# Antibody substitutions against a CHRD domain-containing protein

The surface this antibody Fv covers on its target, a CHRD domain-containing protein, is mostly loops, with a few strand residues among them. Prolines, valines and leucines offer nonpolar patches, while serines, threonines and exposed backbone offer hydrogen bonds. All structures and binding outcomes here are computed predictions, and none comes from an experiment.

Target sequence: MRGPKLTALLSSFSLLLILSSCDRDTQNDTNDTVRAKGVIINGAQSVPANTSAGTGTLDLVYSKATKTLTYTFNWSGLSGPAVAGNIHGLASRGTVALPPPLGTYASGVAQVLWSTSAPKGAAGSYSGTLLVDGVVIKEDDLLAGKYYVNIVTQARPTGEIRGQIEF

Starting antibody: VH: QVKLVESGGGVVQPGRSLRLSCEASGFTFSDYDMHWVRQAPGKGLEWVAVISFQEGLKYYADSVKGRFTISRDNSKNTVFMQMDSLRAEDTAVYYCHRTAGGYLWYFDYWGQGTLVTVSS VL: DIQMTQSPSTLSASVGDRVTITCRASQFIHDFLAWYQQKPGKAPKLLIYKAFLLQSGVPSRFSGSGSETHFTLTISSLQPDDVATYYCQEYYEGPPTFGQGTKVEIK

A model of the two together, with the target as the first chain:
Amino acid sequence: MRGPKLTALLSSFSLLLILSSCDRDTQNDTNDTVRAKGVIINGAQSVPANTSAGTGTLDLVYSKATKTLTYTFNWSGLSGPAVAGNIHGLASRGTVALPPPLGTYASGVAQVLWSTSAPKGAAGSYSGTLLVDGVVIKEDDLLAGKYYVNIVTQARPTGEIRGQIEF
Amino acid sequence: QVKLVESGGGVVQPGRSLRLSCEASGFTFSDYDMHWVRQAPGKGLEWVAVISFQEGLKYYADSVKGRFTISRDNSKNTVFMQMDSLRAEDTAVYYCHRTAGGYLWYFDYWGQGTLVTVSS
Amino acid sequence: DIQMTQSPSTLSASVGDRVTITCRASQFIHDFLAWYQQKPGKAPKLLIYKAFLLQSGVPSRFSGSGSETHFTLTISSLQPDDVATYYCQEYYEGPPTFGQGTKVEIK
């Protein structure tokens, strides 16, 4: 029983309608929601790739109804303070986002998460949201995996660890 | 150790052409965007052109668009700039640069440059 | 294009003085700003990137501050070796643009 009245019926509805074959999409499902959990963040995804001991994971929830990506990620083992964090686009794995006119977003950055004036530690976590407004951020690009998280240290100003945003 | 060596500068008359070269070493050339930046004698700095390591996309300053062509040969670790229809205002020291990350277009290493003088 | 405006054009100070140079961008550039030092007869040298981060090998008397549109380069105690022209440069979007320079001299 998760909650008030209704959750009694589903009881962890965050849980379940599995009813059966029941409507597939509805159960969980009617879901206008796309999820990924534990998406890897590491130096191997950086461009150029690197051998940093830094690692992290990224959890993603995109609601088509609200047009909102919610993300949470953590990291540890960086070479020093995380002096900047960004979501970049548009770029597939193995490529880097470019600024106009060669690419889409100023500095290749779709969203600044934190800047050098407010650094984070060599381990930490961050949560936030990205509005998929259909103009600046497009759903097709998001679902095609064209965005990535990048965590920057002074030792690696291009980014020490990177996590592609993929469902 | 990063090394960038510009060459090909000289004295030419307006309307003529020159081809600049820049040999690079000390880094994986094919992973970097390459740029040209120039400085007229006694003046400030002006960015001129870039060729992206991804797909070889090119972009030029308005002052040189249509007259200058940037290119690269990854097998020779060399970036080039063909400069056609040269004008007096193209007189400058020309520097080549690398940038990593696609979005970090600040210039961490500077060579000696090569002087181009356009005068009648 | 983004316009970068530096002030002052020329600055004279004594050895040991604290020196501050300013750079203003015509639009918000967050912290995508670099500073360069150019000594007479030499190529420029990167001092600071990301508005605050000191390039390796640069003396700690140099520091950067600011964000968005207003930035400063500070030399905490001016030395004879710091006689140079200083340039700011944005790299928020292409084309990259430079300030016009600030010449620093010893009185």

H: and L: mark the antibody's heavy and light chains, and target residues carry no prefix. Numbering runs sequentially along each chain. Each mutant is made from, and compared with, the parent sequence, meaning the best design so far.

## H:S52K + L:Y91R + L:Y92I

H:S52 in CDR-H2 grazes L98. In CDR-L3, L:Y91 grazes S107, while L:Y92 rests against A106 and shares a backbone hydrogen bond with S107.

The mutant comes out behind in the prediction. It has no reliable bound structure, so new contacts cannot be read. Long cationic side chains may fit poorly against these uncharged residues, but no single substitution can be blamed.

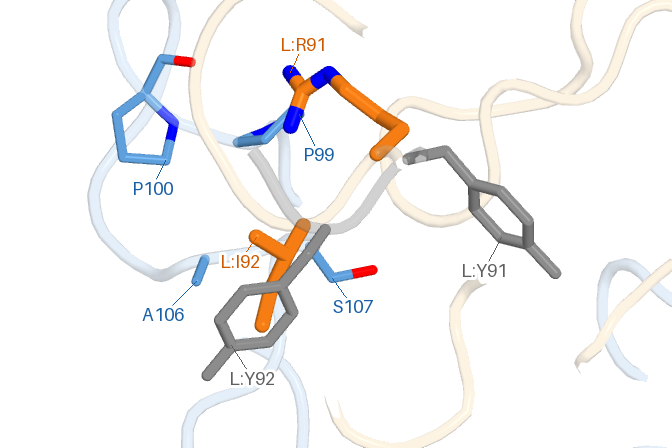
L:Y92I and L:Y91R laid onto the parent's pose near P99, P100, A106 and S107, with old side chains gray, new ones orange and target residues blue. Only one of the repeated predictions is pictured each time, with dashes for its possible hydrogen bonds; the text counts only contacts that most of the models share.

## H:S30K + H:Q54Y

H:S30 in CDR-H1 has no consistent partner. H:Q54 in CDR-H2 lies against T95 and V96 and hydrogen bonds to the V96 backbone.

Together the substitutions are predicted to be deleterious. The antibody again cannot be placed with confidence. A rigid ring may be unable to reach the backbone as glutamine does, though the lysine could also contribute.

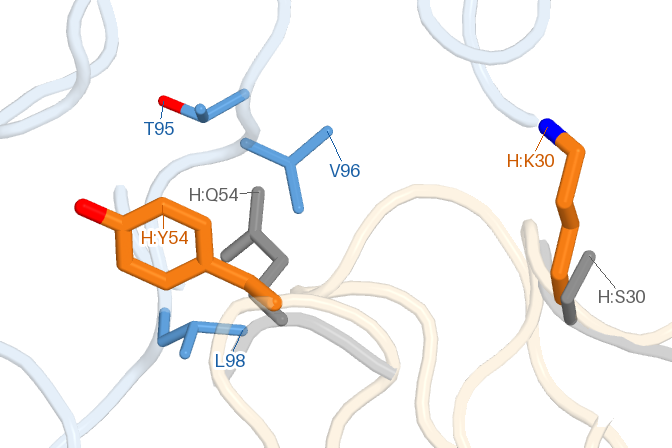
H:Q54Y and H:S30K, shown with T95, V96 and L98.

## L:E93S

L:E93 in CDR-L3 sits against A106.

Serine is predicted to be beneficial, and this mutant becomes the parent sequence. It touches the same alanine, so the contacts do not explain the gain. Plausibly it avoids the cost of holding a charge beside a nonpolar methyl group.

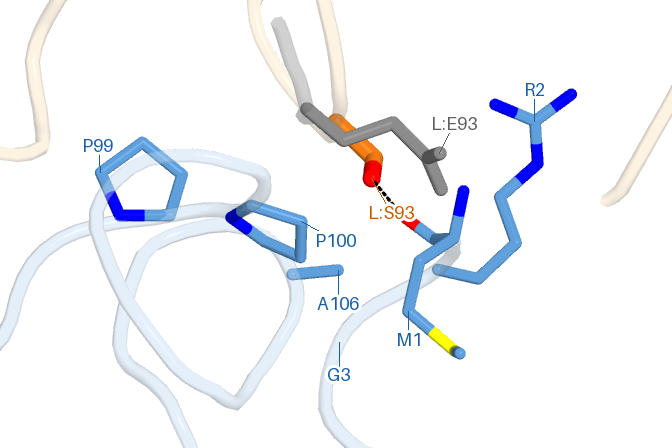
L:E93S, shown with target residues including P99, P100 and A106.

## H:A100E + H:Y103P + L:S93R

In CDR-H3, H:A100 only brushes T158, whereas H:Y103 contacts H88 and S107 and hydrogen bonds to N150. L:S93 touches A106.

This combination falls behind in the prediction, with no trustworthy pose. Proline removes the ring and hydroxyl and constrains the loop, making it a reasonable suspect, but its effect is not isolated.

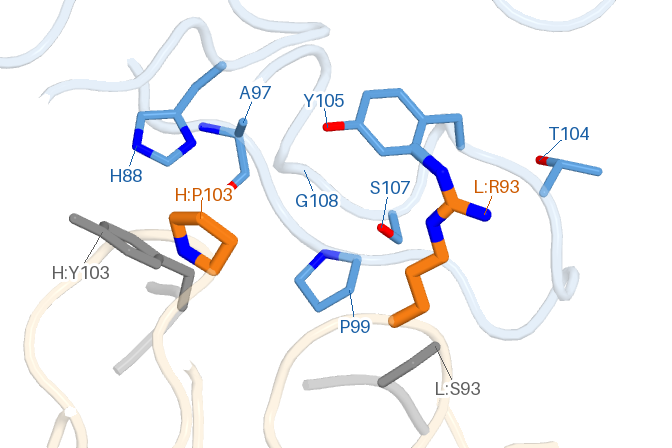
H:Y103P and L:S93R, with target residues including H88, P99 and S107.

## H:D33N + H:S52T + H:A100E

H:D33 in CDR-H1 makes no steady contact. H:S52 and H:A100 just reach L98 and T158, respectively.

The prediction puts this mutant far ahead, and all three substitutions are carried forward. H:E100 now presses against T158, H:T52 brushes L102, and H:N33 still lacks a partner. Nearby, H:Q54 gains a hydrogen bond to the G94 backbone and loses its packing against V96. Glutamate's longer reach may help, as may removing the charge at H:33, but the credit belongs to the set.

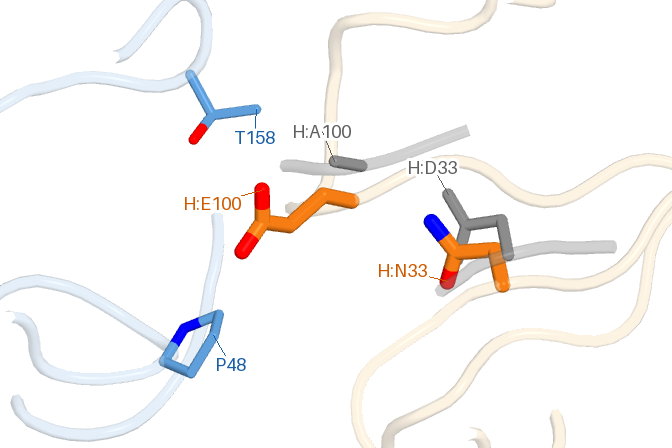
H:A100E and H:D33N, shown with P48 and T158.

## L:K50V

L:K50 in CDR-L2 lies against T116 and hydrogen bonds to it through its own backbone.

Valine is predicted to be neutral, so the parent keeps lysine. It preserves the packing but not the bond, while L:L53 loses contact with T116 and L:L54 loses its backbone bond to Q154. These interactions apparently contribute little, or valine's nonpolar contact offsets their loss.

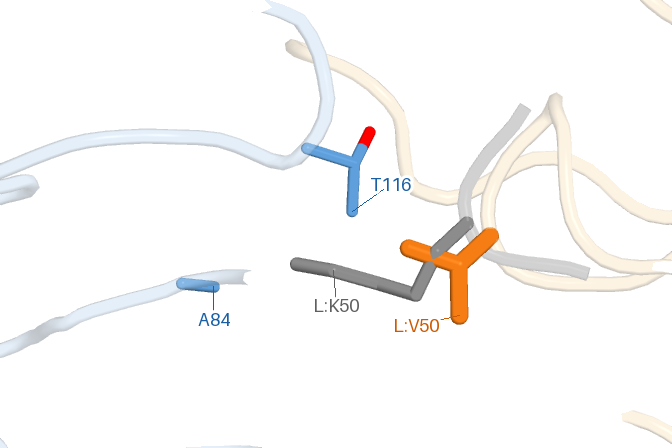
L:K50V, shown with A84 and T116.

## H:Y103P + L:H30N

H:Y103 is the tyrosine that meets H88, S107 and N150 in the starting model. L:H30 in CDR-L1 leans on V112.

The pair is predicted to be deleterious. Proline contacts L98, P99, S107 and G108, leaving H88 and N150, and L:N30 scarcely reaches V112. H:E100 gains a hydrogen bond to T158, but H:Q54 loses its bond to V96 and H:L104 leaves P157. Both mutants containing this proline fare worse, which suggests, without isolating it, that tyrosine's reach matters.

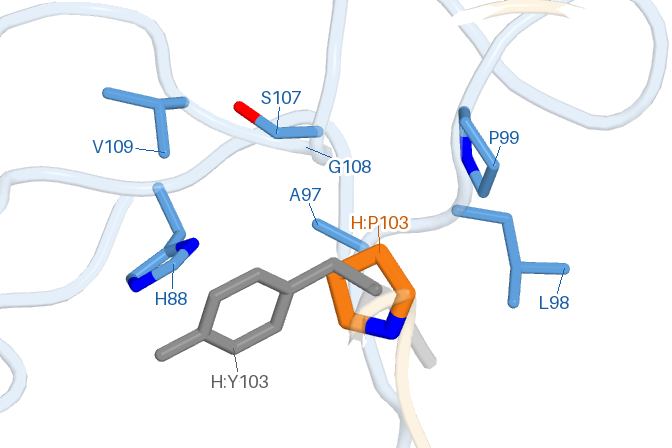
H:Y103P, with target residues including H88, L98, P99, S107 and G108.

## H:Y59W + L:Y91T

H:Y59 in CDR-H2 covers P101 and L102, and L:Y91 makes only glancing contact with S107.

This mutant comes out far ahead in the prediction and becomes the parent sequence. Tryptophan covers the same residues, and the L:T91 backbone hydrogen bonds to S107. H:Y103 trades S107 for packing and a hydrogen bond with N86, H:E100 exchanges packing for a hydrogen bond at T158, and H:Q54 loses its bond to V96.

The broader ring probably suits the proline and leucine patch, while the smaller threonine may let CDR-L3 settle closer. Either could account for the gain.

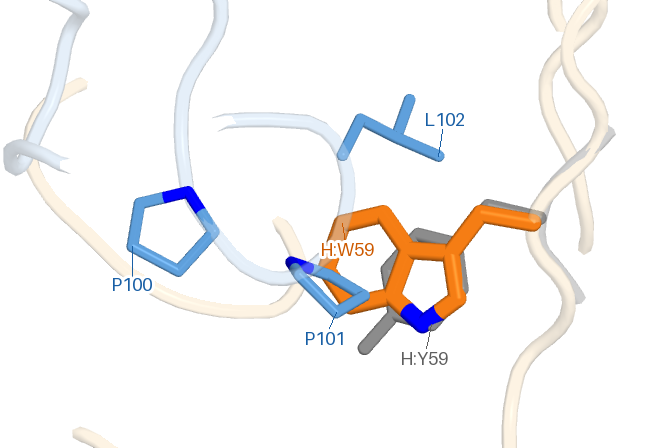
H:Y59W, shown with P100, P101 and L102.

## L:Y49K + L:L54I + L:S93R

The framework residue L:Y49 rests on P157, the backbone of L:L54 in CDR-L2 bonds to Q154, and L:S93 touches A106.

The predicted effect is strongly deleterious. The new residues keep those contacts, but CDR-H3 shifts: H:E100 leaves P48, H:Y103 packs against S107 instead of N86, and H:L104 loses its backbone bond to S107 while gaining contact with T158. The added positive charges may unsettle this loop, and lysine is probably a poorer partner for proline than an aromatic ring is.

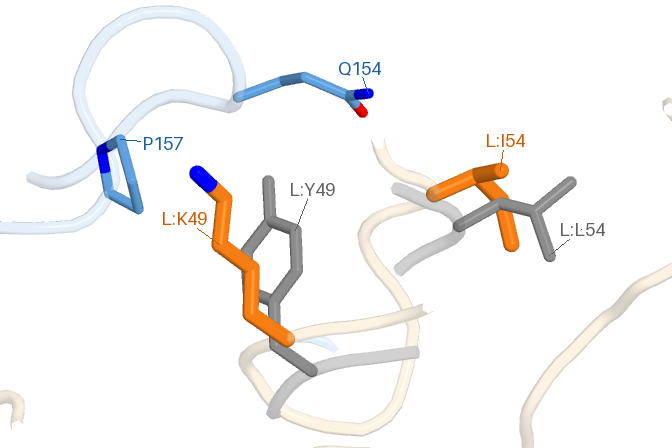
L:Y49K and L:L54I, shown with Q154 and P157.

## L:L54T

L:L54 engages the target only through its backbone hydrogen bond to Q154.

The mutant finishes level in the prediction, and leucine stays. Threonine makes the same bond, consistent with a side chain that has little part in the interface.

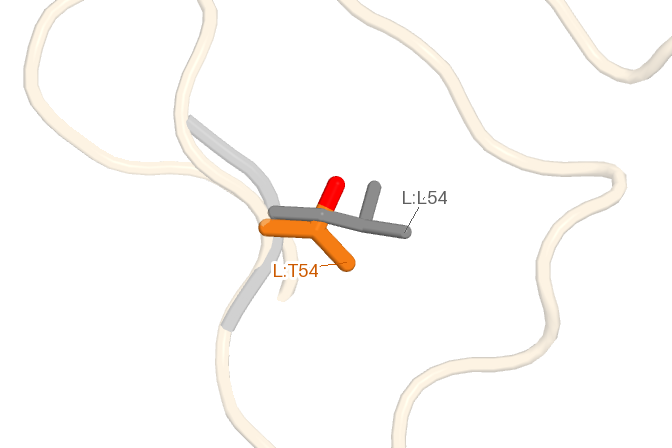
L:L54T, with no target residue close enough to draw.

## H:W59Y + H:E100A + H:G102S

H:W59 covers P101 and L102, and H:E100 touches P48 and bonds to T158. H:G102 in CDR-H3 skims V96 through P99, S107 and G108.

The parent stays ahead in the prediction. H:Y59 keeps the same partners, while H:A100 touches T158 without the bond or the P48 contact. H:S102 fits against V96, A97 and L98 and bonds to the A97 backbone, and H:Q54 regains its bond to V96. However, L:T91 loses its bond to S107 and L:S93 leaves A106. The two reversions could explain the decline, so serine's own effect remains unknown.

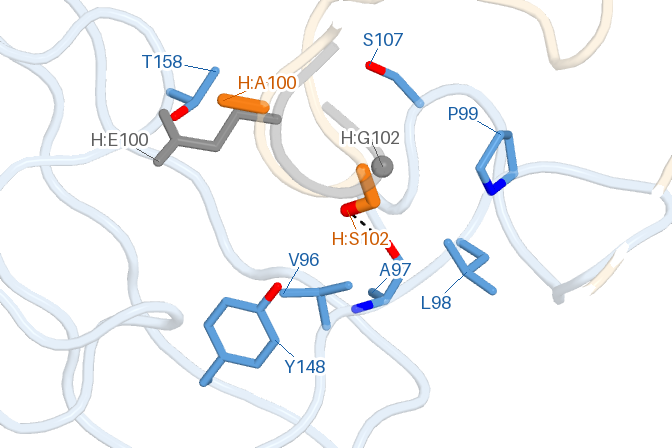
H:G102S and H:E100A, with target residues including V96, A97, L98 and T158.

## L:D31S

L:D31 in CDR-L1 hydrogen bonds to the backbone and side chain of T116.

This substitution alone is predicted to be strongly deleterious. Serine only brushes S115 and T116. Farther away, H:E100 loses its bond to T158 and H:Y103 lets go of N86, and gains such as an L:K50 backbone bond to T116 do not compensate. The carboxylate likely anchors the antibody by accepting hydrogen bonds that a shorter hydroxyl cannot reproduce.

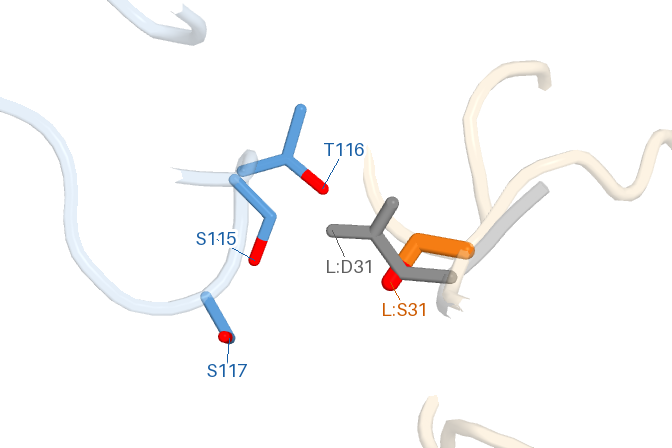
L:D31S, shown with S115, T116 and S117.

## H:F53W + L:F32N + L:S93Y

H:F53 in CDR-H2 spans V47 and V96. L:F32 in CDR-L1 covers S107, V109 and V112, and L:S93 touches A106.

The mutant lands far behind in the prediction. H:W53 keeps only V47, L:N32 retains just a trace of contact with S107, and L:Y93 still meets A106. Among other shifts, H:Y103 loses packing against N86 and T158. Uncovering the valines is a likely cost, particularly where a small amide replaces a phenyl ring, though the three effects cannot be separated.

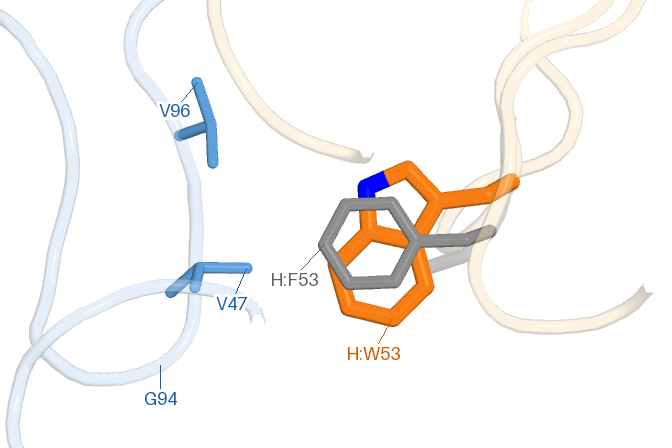
H:F53W, shown with V47, G94 and V96.

## H:L57K + L:L53I + L:L54V

H:L57 in CDR-H2 lightly touches L98 and L102. In CDR-L2, L:L53 sits against V83 and T116, and the L:L54 backbone bonds to Q154.

The combination is predicted to be neutral and is not kept. H:K57 remains peripheral, L:I53 adds Q154 to the existing partners, and L:V54 loses the backbone bond. H:Q54 regains its bond to V96. These positions seem tolerant, although small gains and losses may cancel.

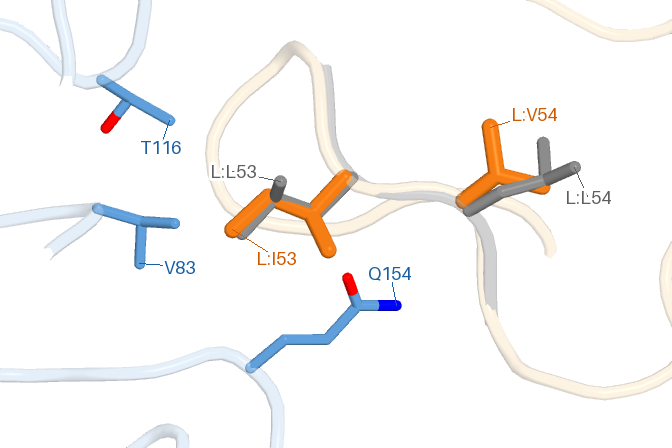
L:L53I and L:L54V, shown with V83, T116 and Q154.

## The final design and what the target favors

The best design carries H:D33N + H:S52T + H:Y59W + H:A100E + L:Y91T + L:E93S. It comes out far ahead of the starting antibody in the prediction, with a confidently modelled interface.

Final antibody: VH: QVKLVESGGGVVQPGRSLRLSCEASGFTFSDYNMHWVRQAPGKGLEWVAVITFQEGLKWYADSVKGRFTISRDNSKNTVFMQMDSLRAEDTAVYYCHRTEGGYLWYFDYWGQGTLVTVSS VL: DIQMTQSPSTLSASVGDRVTITCRASQFIHDFLAWYQQKPGKAPKLLIYKAFLLQSGVPSRFSGSGSETHFTLTISSLQPDDVATYYCQETYSGPPTFGQGTKVEIK

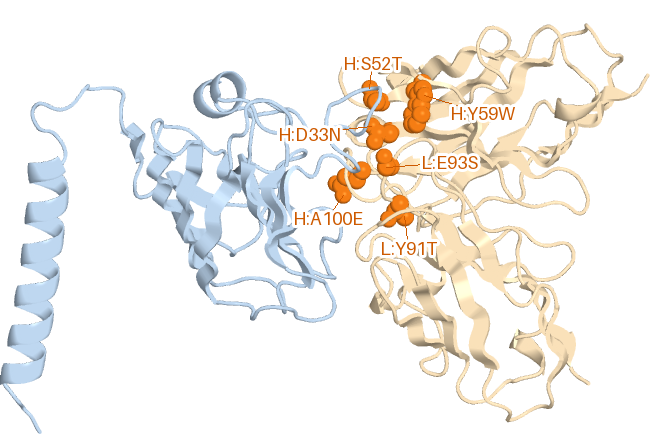
The whole final complex, with the target pale blue, the antibody pale orange and side chains that differ from the start as orange spheres.

The predictions favor aromatic rings over the target's nonpolar patches: H:W59 on P101 and L102, H:F53 on V47 and V96, L:F32 on V109 and V112, and L:Y49 on P157. This evidence comes from combined substitutions, as does the support for H:N33 and H:T52.

Between those patches, they favor polar groups with enough reach. Aspartate at L:31, holding T116, is the clearest case. Glutamate at H:100 bonds to T158, and tyrosine at H:103 bonds to N86 while lying against H88. S107 is held by the backbones of L:T91, L:Y92 and H:L104, and small, uncharged side chains at L:91 and L:93 appear to suit that region.

L:50 and L:54 tolerate some change, as L:53 and H:57 may. The predictions argue against shortening L:D31 to serine and, less directly, against proline at H:103, arginine at L:91 or L:93, and replacing the rings at L:32 and L:49 with polar or charged side chains.